Student: A target phenylalanine sits among several binder side chains at this site. What are the two proteins?

Tutor: The target is a BlaI/MecI/CopY family transcriptional regulator from Stappiaceae, or possibly one domain of it, and its partner is a 63-residue helical minibinder. Every structure and binding verdict here comes from modelling, not measurement.

Student: Here is the target: MEQQYAVASSRELRQQRKAAMLLELHEKITEMLVDISPKLTLDEVMIRQIIYIHDAKNIETDINSFPSFIDLNKTSINRKLNKLVELDYIKRTKKGRKYIYNTSDSVLRTEHKNEEGTDIVDPIFDQIVDMIDTLIRE

And the starting binder, our first incumbent: MRFILRGFLLFIDFLKVYAKDNPGSAERANRAIPAMKKAVPVVKDVIKDLPGLDEEERRRRRQ

A model of the two together, with the target as the first chain:
Amino acid sequence: MEQQYAVASSRELRQQRKAAMLLELHEKITEMLVDISPKLTLDEVMIRQIIYIHDAKNIETDINSFPSFIDLNKTSINRKLNKLVELDYIKRTKKGRKYIYNTSDSVLRTEHKNEEGTDIVDPIFDQIVDMIDTLIRE
Amino acid sequence: MRFILRGFLLFIDFLKVYAKDNPGSAERANRAIPAMKKAVPVVKDVIKDLPGLDEEERRRRRQ
Repeated sequence: MEQQYAVASSRELRQQRKAAMLLELHEKITEMLVDISPKLTLDEVMIRQIIYIHDAKNIETDINSFPSFIDLNKTSINRKLNKLVELDYIKRTKKGRKYIYNTSDSVLRTEHKNEEGTDIVDPIFDQIVDMIDTLIRE
Repeated sequence: MRFILRGFLLFIDFLKVYAKDNPGSAERANRAIPAMKKAVPVVKDVIKDLPGLDEEERRRRRQ
């Protein structure tokens, strides 16, 4: 009884600590992506992120290209794509009967600095590495 | 695998492109990439052991 409780509790506690660290890490990454994307919600940032990655991999992006883990219907995705086009984060091109989406060239080559010239992203990378080291060590 | 793992892998791909586009951040981004890759098995293990974790994160995202 006591040995069984100790083993299950110890392993369970370790995995719960790792899960808390993982959720905190995911939240930190999310905050960074939102901070460098003025006026965007998390869902819009994720859609932009997918288009950005697709461009780098030479993968064509249309309304059907978004993975199911985004958990948005096509109407919601289309509304968010329209907003991203209006804000010039992405561009829309008609190819036959469908629209193709690409990252606007000028947006993702800009280093991100606050009004004082301090990079808002660099400290977050250091924090991410530290959080990962802790996650692995546990 | 589900929301957290796919988001984690997506971010690794994002960092690779980001480092090329943002030279001032390249050193730190390139340091984060191998750390995140090394963490992938740990992330998979945690999600396997705690199957409610993906649903908890989806709920947080919706709020």

How does p.Leu15Glu, in the binder's first helix, affect the bound state?

Tutor: The predicted complex is greatly destabilised. Leucine rests against that phenylalanine, target Phe125, whereas glutamate yields no reliable pose. Burying a charge beside the ring is probably costly.

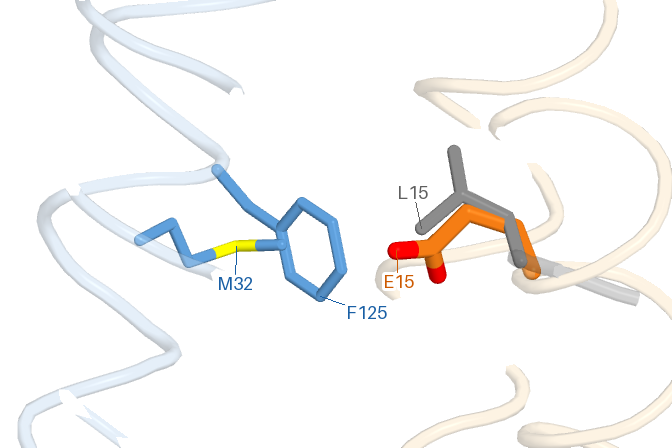
The p.Leu15Glu site with target Met32 and Phe125, showing the old side chain in gray, the new in orange and target residues in blue. Only one of the repeated predictions is pictured each time, with dashes for its possible hydrogen bonds; the discussion ignores those that don't recur across predictions.

Student: Describe the change in predicted affinity from p.Asp13Trp, in the same helix.

Tutor: It holds steady, so the incumbent stays. Aspartate touches target Ile53 and forms a salt bridge with Lys57. Tryptophan keeps Ile53 and reaches Phe69, but the bridge goes and binder Leu10 loses contacts. Gains and losses may cancel.

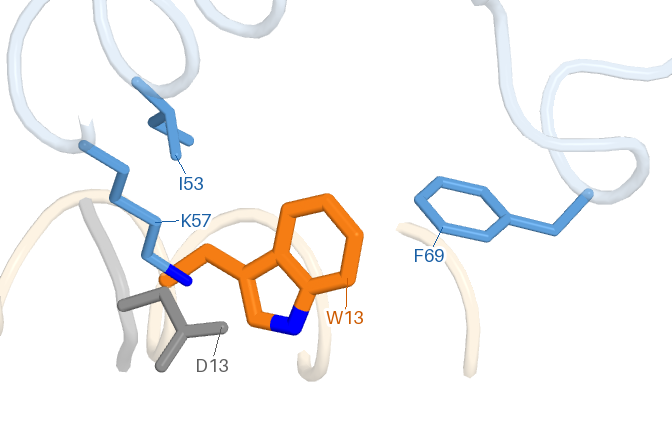
The p.Asp13Trp site with target Ile53, Lys57 and Phe69.

Student: Could p.Phe8Ala, also in the first helix, boost binding?

Tutor: Yes, the prediction improves, giving a new incumbent. Phenylalanine only grazes target Leu25, and alanine makes no lasting contact. Removing the ring may let the helix settle, since binder Met1 gains target Ala19 and binder Ile4 gains Leu23 and His26, although some other contacts lapse.

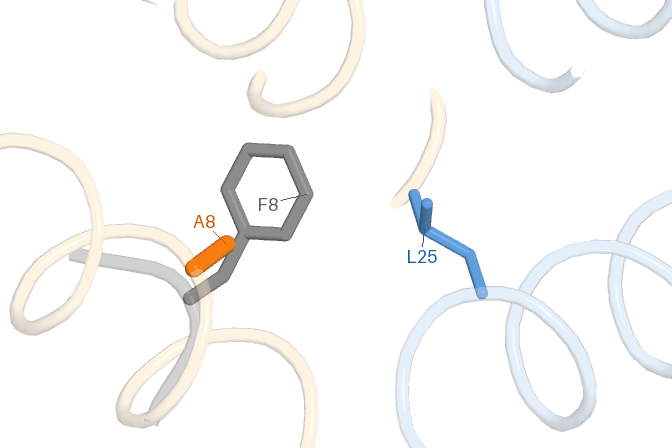
The p.Phe8Ala site with target Leu25.

Student: What is the expected outcome of p.Leu50Phe, in the loop after the second helix?

Tutor: Probably unchanged binding, and leucine stays. Both side chains lie against target Gln15 and Gln16. The ring adds Ala19, but binder Met1 and Ile4 give up contacts, perhaps offsetting that.

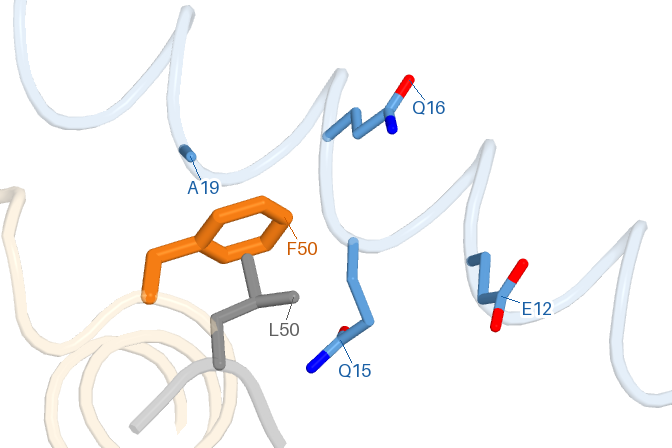
The p.Leu50Phe site with target Glu12, Gln15, Gln16 and Ala19.

Student: Does p.Ala39Phe in the second helix, with p.Arg61Val in the third, strengthen or weaken the complex?

Tutor: The pair is predicted to weaken it severely, leaving no dependable pose. Binder Ala39 fits against target Ile132, while binder Arg61 has no stable contact in the incumbent. Crowding by the ring is plausible, but neither edit is tested alone.

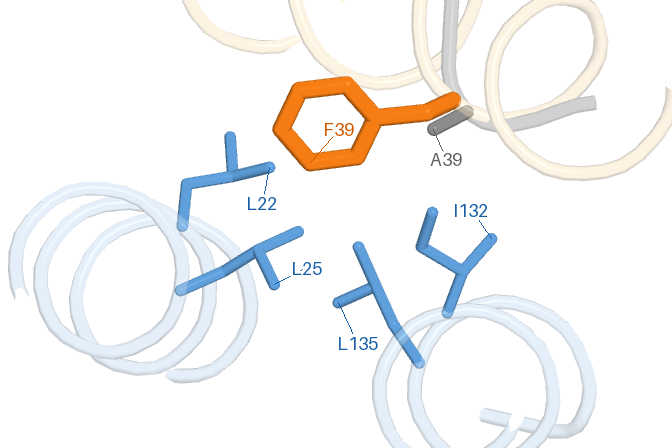
The p.Ala39Phe site with target Leu22, Leu25, Ile132 and Leu135.

Student: If we swap in p.Arg31Lys, in the second helix, does the binder hold on differently?

Tutor: Not in the model, so arginine remains. Its salt bridge to target Asp126 disappears, and lysine merely brushes Val129. That bridge seems dispensable, at least with a positive charge retained.

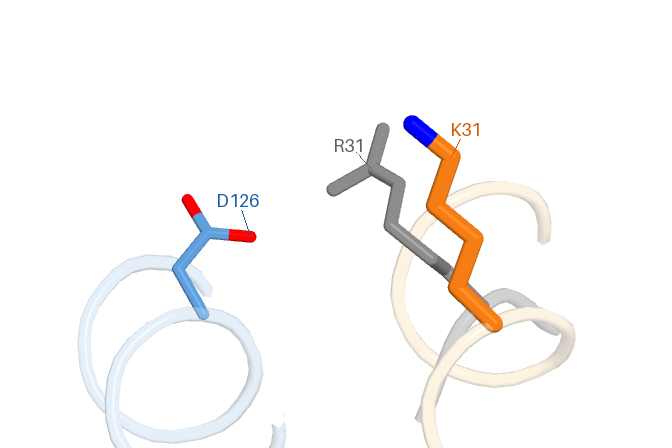
The p.Arg31Lys site with target Asp126.

Student: What does p.Arg6Asn, in the first helix, do to the bound state?

Tutor: Its predicted stability is essentially unaltered, and the incumbent stands. Both residues lean on target Phe69, so this contact apparently needs neither arginine's length nor its charge.

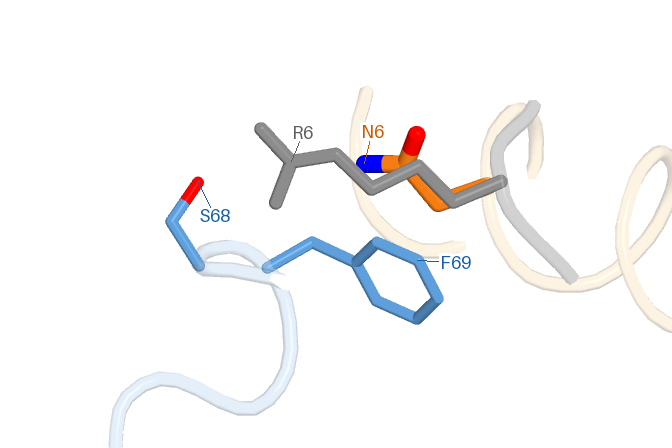
The p.Arg6Asn site with target Ser68 and Phe69.

Student: How does predicted affinity respond to p.Asp13Ile?

Tutor: It falls sharply. Isoleucine keeps target Ile53 but loses the Lys57 bridge, and binder Phe14 and Val17 lose target Tyr52 and Ala56 respectively. Tryptophan gives up that bridge without penalty, so the bridge alone cannot explain this. Isoleucine may unsettle its neighbours without reaching Phe69 in compensation.

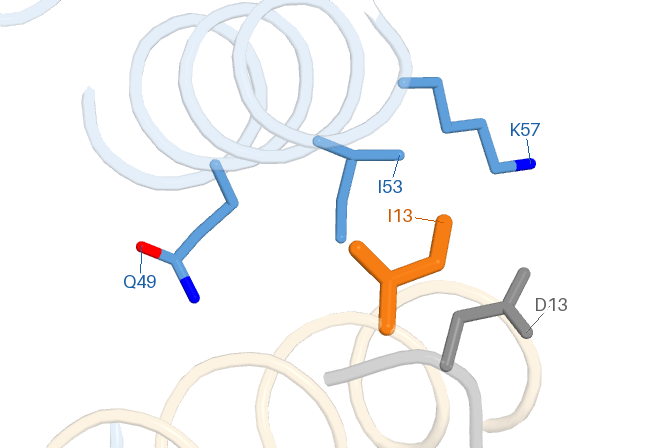
The p.Asp13Ile site with target Gln49, Ile53 and Lys57.

Student: Could p.Asn22Lys, in the loop between the first two helices, boost binding?

Tutor: No, predicted binding drops a long way. Lysine trades asparagine's hydrogen bond to target His112 for salt bridges to Asp119 and Asp122. The pose shifts, and binder Met1, Ile4 and Arg6 lose contacts. The new charge pairs may pull the binder out of register.

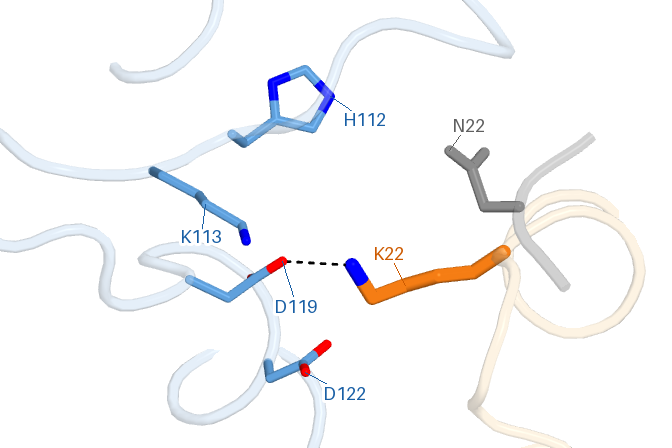
The p.Asn22Lys site with target His112, Lys113, Asp119 and Asp122.

Student: What outcome is expected from p.Asn22His?

Tutor: Probably improved binding, and this becomes the incumbent. The hydrogen bond moves from target His112 to the backbone of Thr110, and binder Phe14 gains target Ile36. Compact and largely neutral, histidine may anchor the loop without dragging it toward the aspartates.

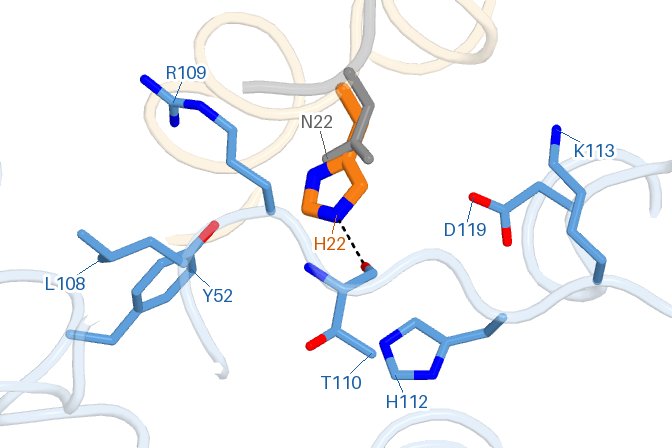
The p.Asn22His site with target Tyr52, Leu108, Arg109, Thr110, His112, Lys113 and Asp119.

Student: Does p.Tyr18Trp, late in the first helix, strengthen or weaken the complex?

Tutor: Neither, by prediction, so tyrosine stays. Both rings cover target Val121 and Phe125. Tryptophan adds Ile36 and His112 but forfeits the hydrogen bond to Asp119, apparently an even exchange.

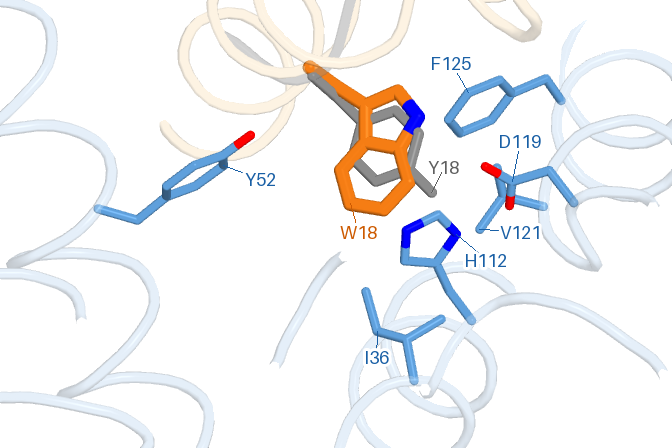
The p.Tyr18Trp site with target Ile36, Tyr52, His112, Asp119, Val121 and Phe125.

Student: With p.Val46Tyr in the second helix, does the binder's hold change?

Tutor: Yes, the modelled hold is far weaker. Valine touches target Ala19 and Leu22. Tyrosine adds Gln15 and Lys18, but binder Asp49 loses its salt bridge to target Arg11 and its hydrogen bond to Gln15. The bulky ring seems to displace a useful neighbour.

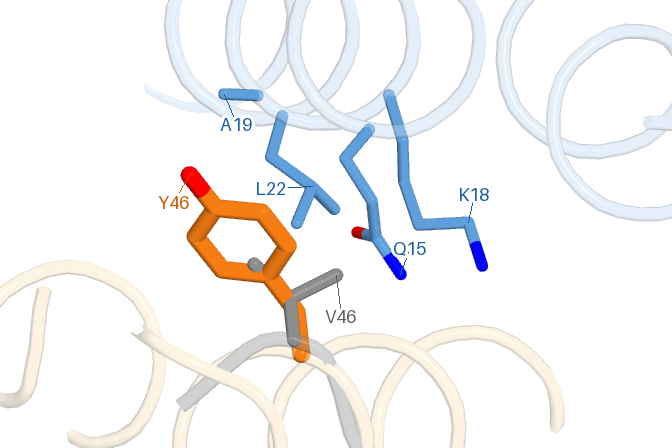
The p.Val46Tyr site with target Gln15, Lys18, Ala19 and Leu22.

Student: How do p.Phe14Trp and p.Val17Ala, a turn apart in the first helix, affect the bound state?

Tutor: Together they are predicted to stabilise it, and both enter the incumbent. Tryptophan keeps phenylalanine's contacts with target Met32, Leu33, Ile36, Gln49 and Tyr52, adding Ile53 and Phe125. Alanine gives up valine's contact with target Ala56 but stays against Tyr52, which now hydrogen-bonds to the binder backbone. The larger ring may fill the pocket while the smaller neighbour allows a closer approach, though their contributions cannot be separated.

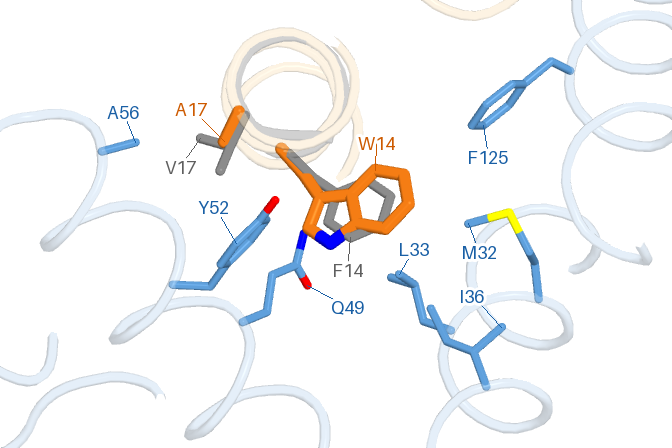
The p.Phe14Trp and p.Val17Ala sites with target Met32, Leu33, Ile36, Gln49, Tyr52, Ala56 and Phe125.

Student: What happens to predicted affinity with p.Leu10Tyr in the first helix and p.Gln63Leu at the tail?

Tutor: It stays level, and neither is kept. Tyrosine retains leucine's contacts with target Ile53 and Phe69 but loses Ile50, while binder Trp14 loses target Ile36. Binder position 63 finds no steady partner either way, so the pair seems to offer no extra packing.

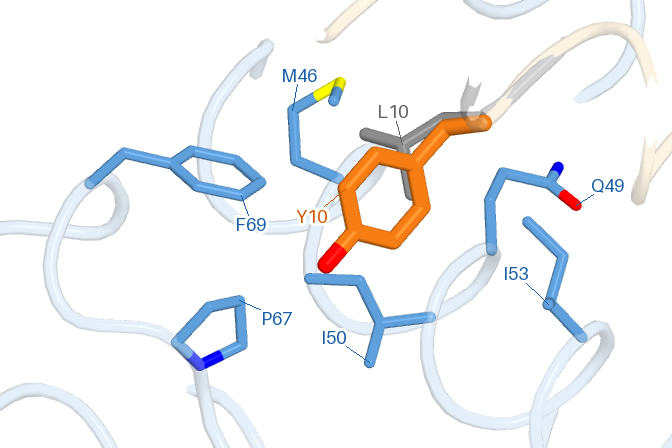
The p.Leu10Tyr site with target Met46, Gln49, Ile50, Ile53, Pro67 and Phe69.

Student: Could p.Ala32Leu, in the second helix, boost binding?

Tutor: No, predicted binding is about the same, so alanine remains. It scarcely reaches target Phe125 and Val129, whereas leucine nestles against both and Ile128. Binder Tyr18, Asp21 and Arg28 each lose a contact, which may cancel the benefit.

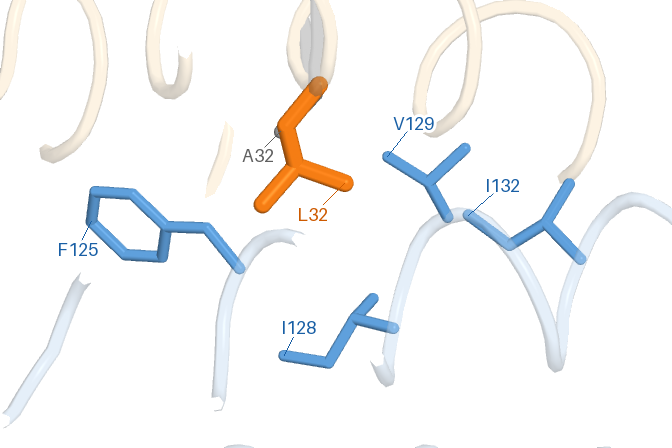
The p.Ala32Leu site with target Phe125, Ile128, Val129 and Ile132.

Student: What is expected from p.Ile4Leu in the first helix with p.Arg28Ile in the second?

Tutor: Probably diminished binding, so the incumbent stays. Leucine preserves the contacts with target Leu22, Leu23 and His26. Isoleucine at binder position 28 still touches target Asp122 and Phe125, but loses arginine's salt bridges to Asp122 and Asp126. That is the likelier cause, though the edits come only as a pair.

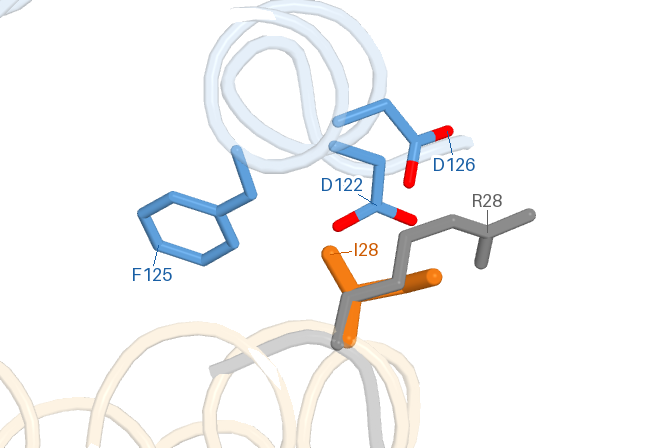
The p.Arg28Ile site with target Asp122, Phe125 and Asp126.

Student: Which design comes out best overall?

Tutor: The one carrying p.Phe8Ala, p.Phe14Trp, p.Val17Ala and p.Asn22His. It has a confidently modelled interface and is predicted to bind far better than the start.

Its sequence is: MRFILRGALLFIDWLKAYAKDHPGSAERANRAIPAMKKAVPVVKDVIKDLPGLDEEERRRRRQ

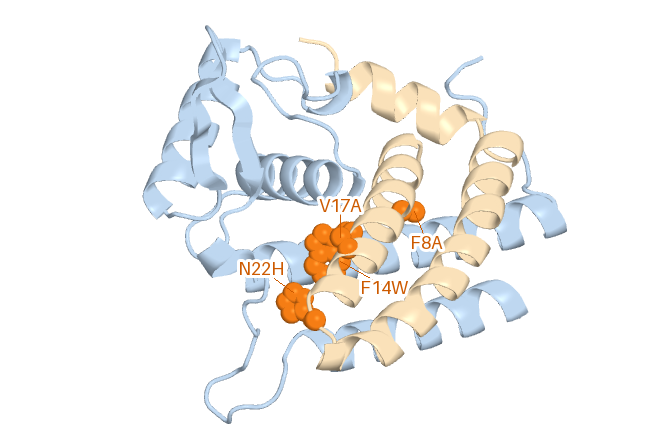
The whole final complex, with the target pale blue, the binder pale orange and side chains that differ from the start as orange spheres.

Student: So what does this target want from a binder?

Tutor: The predictions favor a hydrophobic core around target Phe125 and the pocket lined by Met32, Leu33, Ile36 and Tyr52. On the binder, that means leucine at 15, an aromatic at 18, and tryptophan at 14 paired with alanine at 17. They favor small side chains at binder positions 8 and 46, and probably 39. Around the edge, they favor binder His22 against the target's loop backbone and, more tentatively, binder Arg28 facing target Asp122 and Asp126, and binder Asp49 facing target Arg11 and Gln15.

They disfavor glutamate at binder position 15, isoleucine at 13, lysine at 22 and tyrosine at 46. Added contacts or salt bridges seem to help only when the rest of the interface stays well seated.